Student: The target is a bacterial Trm112 family protein, with this sequence: MDRKLLDILCCPTSKHPLALLGSSELDRVNRAIIAGGVVRADGSPQADTIKEGLITRDHKLLYRVDDGIPVLLADEAIATTQIADFAR

The starting design is a 92-residue minibinder: SKEEKEKRVEAFAESMLDKLMGGPYDPRDQLRYAREYKNDPKGREIYKMTYEVMRKVAKKEIKKAKKEGDKKKLEKAEEILEVVEEMLKELN

The predicted pose of the binder on its target:
């Protein structure tokens, strides 16, 4: 995803800026997804690994990027508390 | 699905428009970057869909700003609409 585009994106809940997940963060997220314990804010399971993600500055919420489109929906957000060694 | 894709595109477009309406960003700088996707059929389709939503919302903002007499908001929304329509022609 282009960094200039990130300048005009925000968290749908907090309206705060978003950043790209780094490769190590992405690996941790995907390992948690494969392990089968990750749910979205609406309670639905995140079954598929992600290729890109966006994260809030406080590192508490992430949003997946599907086919180059950020999924900026509050009910599809993933809380990072579900991911070992991510934000703690 | 097509319905899920449209929902995601709508959220993406609204996020960008909200930021442009309220911030110091120049729409000509931020929205014309989609030109990089003219020769990418997948990217072109995504940005075409996104800008179609932004056009619809910008038109609503123009009507609202005229009704409220908010000159600054009107000028920004008209600028966004102008760039969005330019990009839709280029991506078509």
């Amino acid at each position: 995803m282009d960094r200039k585009l990130l300048d005009i994106l925000c968290c749908p809940t907090s309206k705060h800026p978003l950043a790209l997940l780094g490769s190590s963060e992405l690996d941790r997220v995907n390992r948690a997804i494969i392990a089968g314990g990750v749910v979205r804010a609406d309670g639905s399971p995140q079954a598929d690994t992600i290729k890109e993600g966006l994260i809030t500055r406080d590192h508490k919420l992430l949003y997946r990027v599907d086919d180059g489109i950020p999924v900026l929906l509050a009910d599809e957000a993933i809380a990072t508390t579900q991911i070992a060694d991510f934000a703690r | 699905s097509k319905e899920e894709k449209e929902k995601r595109v709508e959220a993406f477009a609204e996020s960008m428009l909200d930021k442009l309406m309220g911030g110091p960003y120049d729409p000509r700088d931020q929205l014309r970057y989609a030109r990089e996707y003219k020769n990418d059929p997948k990217g072109r389709e995504i940005y075409k869909m996104t800008y179609e939503v932004m056009r619809k919302v910008a038109k609503k903002e123009i009507k609202k700003a005229k009704k409220e007499g908010d000159k600054k908001k009107l000028e920004k929304a008209e600028e966004i609409l102008e760039v969005v329509e330019e990009m839709l022609k280029e991506l078509n």

Which part of the target forms the site?

Tutor: It takes in the target's helical residues K4, L5, D7 and I8, the strand residue R64, and the loop residues D2, L9, C10, K15, D66, D67 and I69 through L73. Every structure and binding effect here is computed rather than measured. The starting design, our first incumbent, has no reliable modelled position on the target.

Student: What does Y25S do, in a loop of the binder?

Tutor: Predicted binding is about the same, so the incumbent stays. The small serine makes no lasting contact with the target, and without a dependable starting pose we cannot say what the tyrosine contributes.

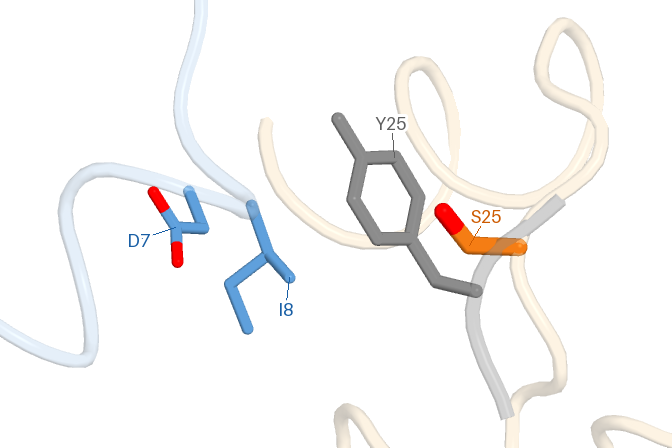
Y25S near target D7 and I8, with the old side chain in gray, the new one in orange and target residues in blue. Dashes in these pictures mark polar contacts in a single prediction; the text goes by what most predictions agree on, which may be fewer bonds.

Student: And A11I/Y25N?

Tutor: This mutant is predicted to weaken binding and is set aside. It enlarges a side chain in the binder's first helix and puts a polar amide in the loop. Neither design docks convincingly, so contacts cannot explain the loss, and either mutation could be responsible.

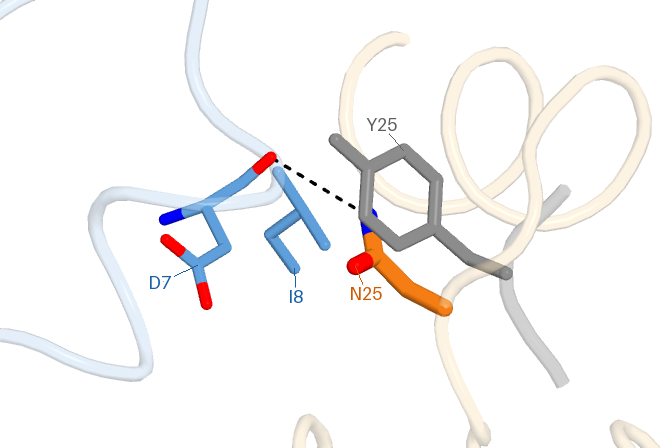
Y25N beside target D7 and I8.

Student: What about F12L/Y25W?

Tutor: Predicted binding is essentially unchanged, and we keep the starting design. The first helix loses an aromatic ring while the loop gains a larger one, but the placement remains uncertain, so we learn little about either position.

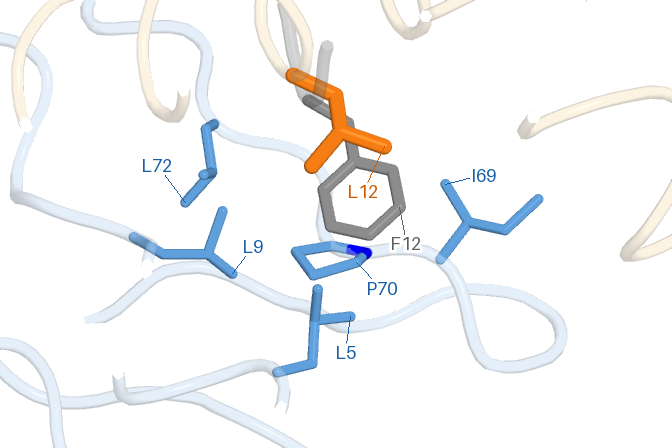
F12L among target L5, L9, I69, P70 and L72.

Student: How does K19R/Y33I fare?

Tutor: It is predicted to strengthen binding and becomes the incumbent. There is now a pose to read. R19, in the first helix, hydrogen-bonds to the backbone of target D7 and rests against target I8, while I33, in the second helix, touches target D2. Arginine offers more hydrogen-bond donors than lysine, which may help, but the two mutations share the credit.

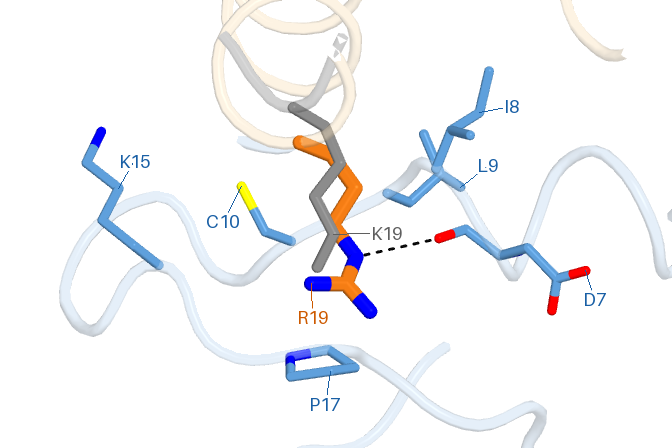
K19R with target D7, I8, L9, C10, K15 and P17.

Student: What happens with R8K, in the first helix?

Tutor: Predicted binding is stronger, and K8 is carried forward. Both side chains form a salt bridge with target D66, lie against V71 and sit near the like-charged R64. Lysine's smaller charged group might be easier to accommodate there, but the unchanged contacts don't account for the gain.

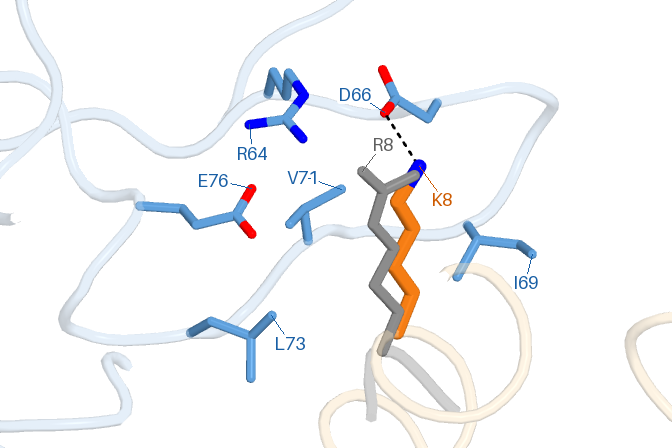
R8K with target R64, D66, I69, V71, L73 and E76.

Student: And E36K, in the second helix?

Tutor: That is predicted to strengthen binding, giving a new incumbent. E36 sits close to target D2, negative beside negative. K36 has no consistent contact in this model, so the benefit plausibly comes from relieving repulsion. Nearby, binder R32 gains a salt bridge with D2, D29 meets target K4, and Q30 hydrogen-bonds to the backbone of K4. Binder K5 loses touch with target I69.

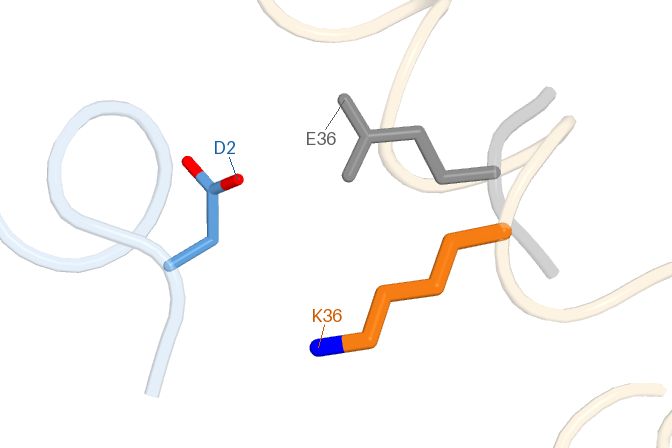
E36K beside target D2.

Student: What does Y25Q do on this background?

Tutor: It weakens predicted binding, so Y25 stays. Both residues lie against target D7 and I8, and a broad ring may cover that surface better than a flexible amide. Serine is tolerated in the starting design, though, so any advantage of the ring may depend on having a settled pose.

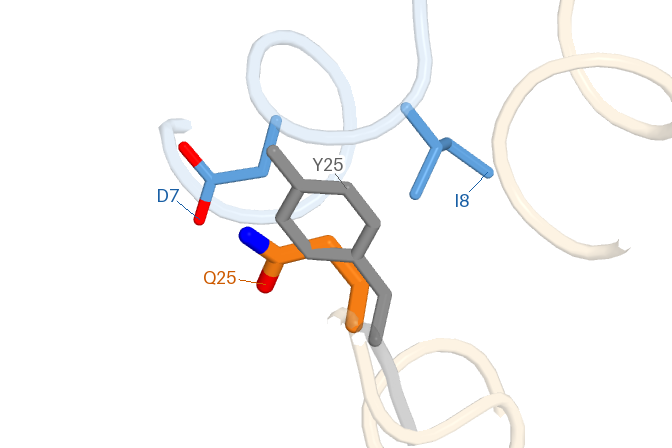
Y25Q against target D7 and I8.

Student: What comes of D18E/V57L?

Tutor: Predicted binding is stronger, and both mutations are kept. In the first helix, D18's salt bridge with target K15 gives way to packing between the longer E18 and target C10. Binder M16 also loses contact with target L5. Position 57, in the third helix, has no regular target contact before or after. Leucine might help the binder's own fold, but we cannot separate the two effects.

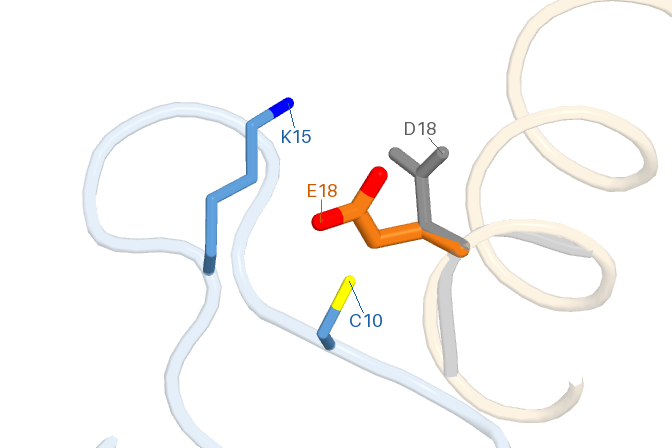
D18E near target C10 and K15.

Student: How about R19W/L20Y?

Tutor: Predicted binding is much weaker, and the mutant is dropped. In the incumbent, R19 hydrogen-bonds to the backbone of target D7 and lies along I8, L9, C10 and P17, while L20 also touches I8. With the two aromatics, no trustworthy pose remains. They may crowd this patch, though either alone could be the cause.

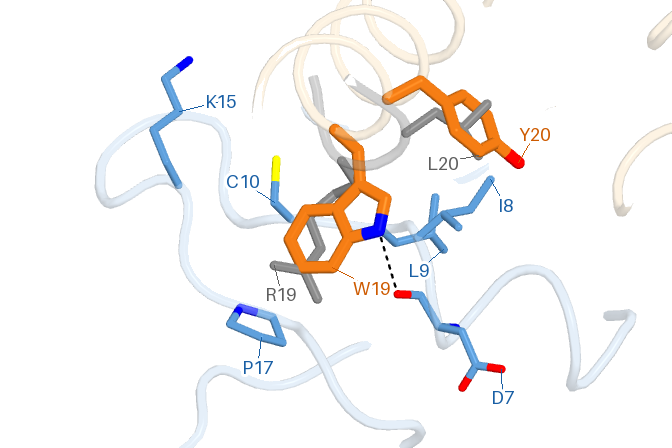
R19W/L20Y with target D7, I8, L9, C10, K15 and P17.

Student: And R19A/Y37D?

Tutor: This pair is predicted to weaken binding greatly, so the incumbent holds. A19 reaches only target I8. In the second helix, Y37 just grazes target G68, and D37 makes no stable contact. Binder A11 loses target L72, and S15 loses its hydrogen bond to the backbone of C10. E18 trades C10 for a salt bridge with K15, while binder K7 and K8 gain packing against target L73 and D66, respectively. Alanine probably leaves the patch underfilled, but the added negative charge could also hurt.

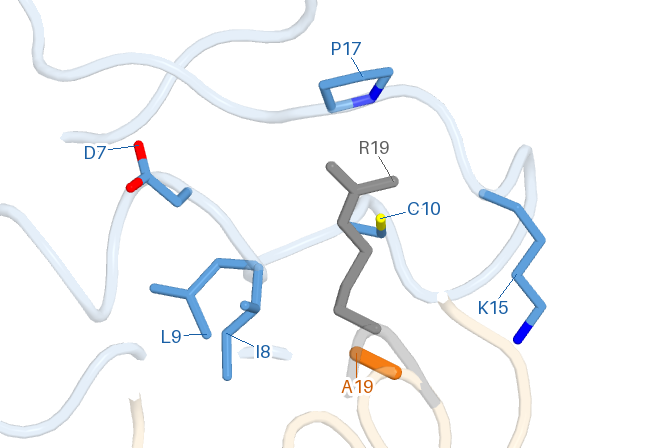
R19A with target D7, I8, L9, C10, K15 and P17.

Student: What is the result of R19V/Q30Y?

Tutor: The mutant is predicted to strengthen binding and takes over as incumbent. V19 gives up arginine's hydrogen bond and its reach to target P17, but still covers I8, L9 and C10, a nonpolar patch that suits a compact branched side chain. In the second helix, Q30 touches target I8 and hydrogen-bonds to the backbone of K4, whereas Y30 spreads across K4, D7 and I8 and hydrogen-bonds to D7. Binder D29 gains a backbone hydrogen bond with K4, and K7 meets target L73. Either mutation, or both, could supply the gain.

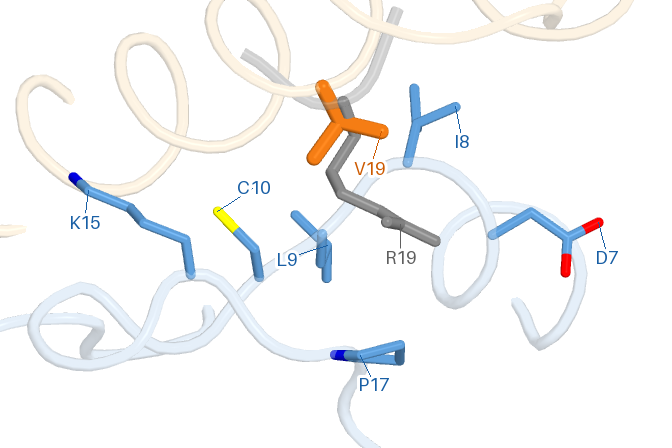
R19V with target D7, I8, L9, C10, K15 and P17.

Student: What about M54L, in the third helix?

Tutor: Predicted binding hardly moves, so M54 remains. Neither residue engages the target consistently, which fits a neutral exchange of similar nonpolar side chains. Elsewhere, binder D29 swaps its backbone hydrogen bond with target K4 for a salt bridge, and I33 comes against K4.

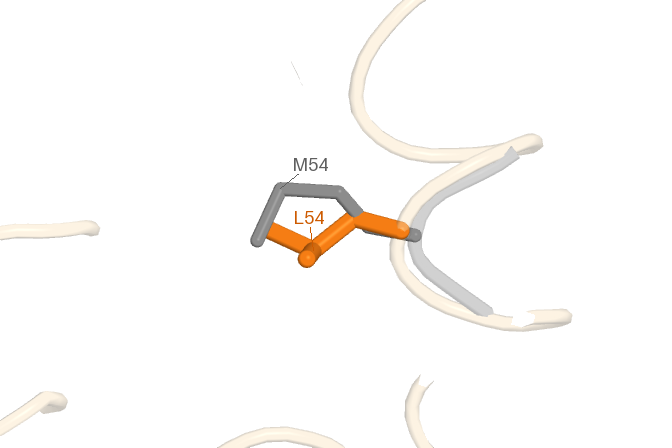
M54L, with no target residue close enough to draw.

Student: And R32Y, in the second helix?

Tutor: It leaves predicted binding about level and is not adopted. R32's earlier salt bridge with target D2 is already absent from the incumbent, and tyrosine finds no steady partner either, so there seems little to lose or gain.

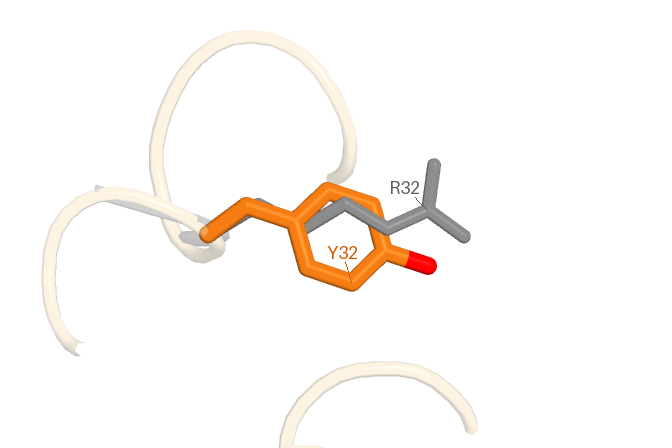
R32Y, with no target residue near enough to show.

Student: What does E18D do?

Tutor: Predicted binding is much the same, and E18 stays. Glutamate packs against target C10 and K15, while the shorter aspartate forms a salt bridge with K15. The two arrangements appear comparable, which cautions against crediting D18E for the earlier gain with V57L.

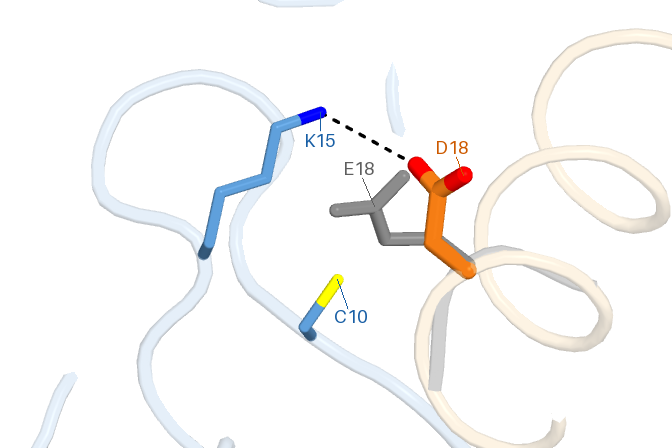
E18D near target C10 and K15.

Student: And E18D/V19R together?

Tutor: Together they are predicted to weaken binding, so the incumbent stands. D18 again pairs with target K15. R19 keeps valine's contacts with I8, L9 and C10 and restores the hydrogen bond to the backbone of D7. Binder I33 gains contact with target K4, and D29 loses its backbone hydrogen bond there. Since E18D alone is neutral, V19R is the likely cause. With Y30 present, the hydrogen bond may not repay the cost of holding a long, charged side chain on a nonpolar patch.

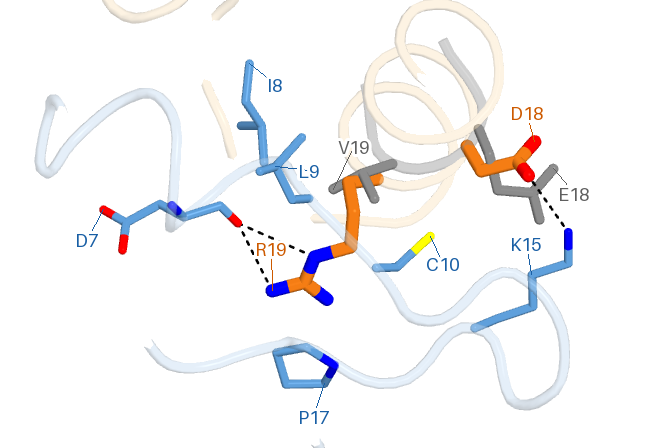
E18D/V19R with target D7, I8, L9, C10, K15 and P17.

Student: What happens with L20R, in the first helix?

Tutor: Predicted binding is far weaker, and L20 is retained. Leucine packs against target I8, while the arginine mutant has no dependable pose. Since the mutant containing L20Y also loses its pose, this position probably needs a nonpolar side chain of about leucine's size, whether for the interface or for the binder's own packing.

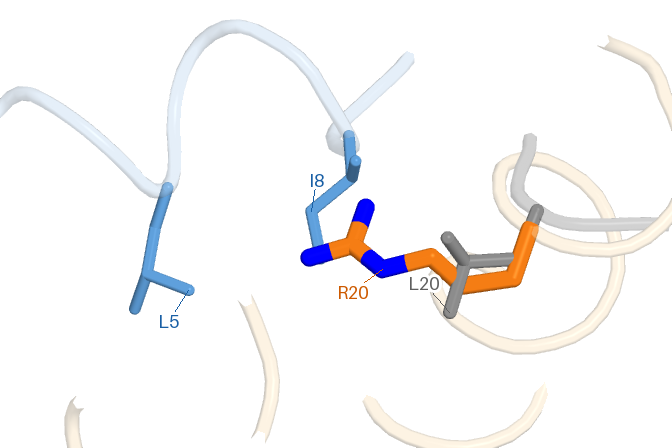
L20R laid onto the earlier design's pose, beside target L5 and I8.

Student: Which design is best overall?

Tutor: The incumbent from R19V/Q30Y, which carries R8K/D18E/K19V/Q30Y/Y33I/E36K/V57L relative to the start. Its predicted binding is far stronger than the starting design's, and its interface is modelled with confidence. Its sequence is: SKEEKEKKVEAFAESMLEVLMGGPYDPRDYLRIARKYKNDPKGREIYKMTYEVMRKLAKKEIKKAKKEGDKKKLEKAEEILEVVEEMLKELN

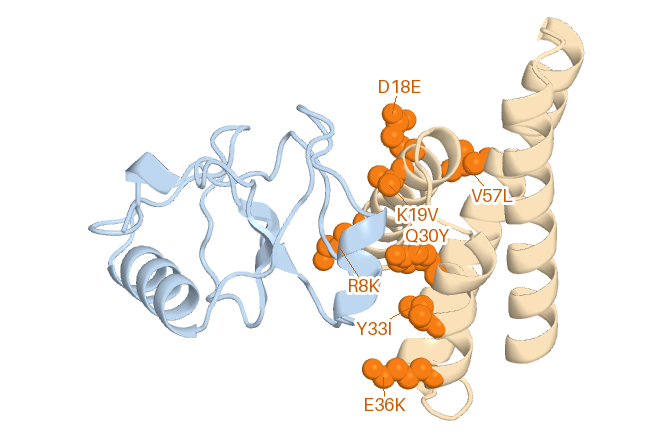
The whole final complex, with the target in pale blue, the binder in pale orange and side chains that differ from the start as orange spheres.

Student: So what does this target want from a binder?

Tutor: The predictions favor close nonpolar coverage around target I8, supplied by binder M16, V19, L20, Y25 and Y30. That means a compact branched residue at 19, leucine at 20, and tyrosines at 25 and 30, the latter also hydrogen-bonding to target D7. Binder F12 spans target L5, L9, I69 and P70, with I33 and Y47 on L5, I46 on I69, and A11 on L72 and L73. S15 hydrogen-bonds to the backbone of target C10. These supporting roles rest mostly on the modelled structure, without isolated tests.

Around that core, the predictions favor lysine at 8, paired with target D66, and at 36, which forms a salt bridge with target D2 in the final model. Either acidic residue serves at 18, near target K15. They disfavor glutamate at 36, glutamine at 25, arginine at 20 and, with Y30 present, probably arginine at 19. The pairings of two large aromatics at 19 and 20, and of alanine at 19 with aspartate at 37, are also predicted to weaken binding sharply.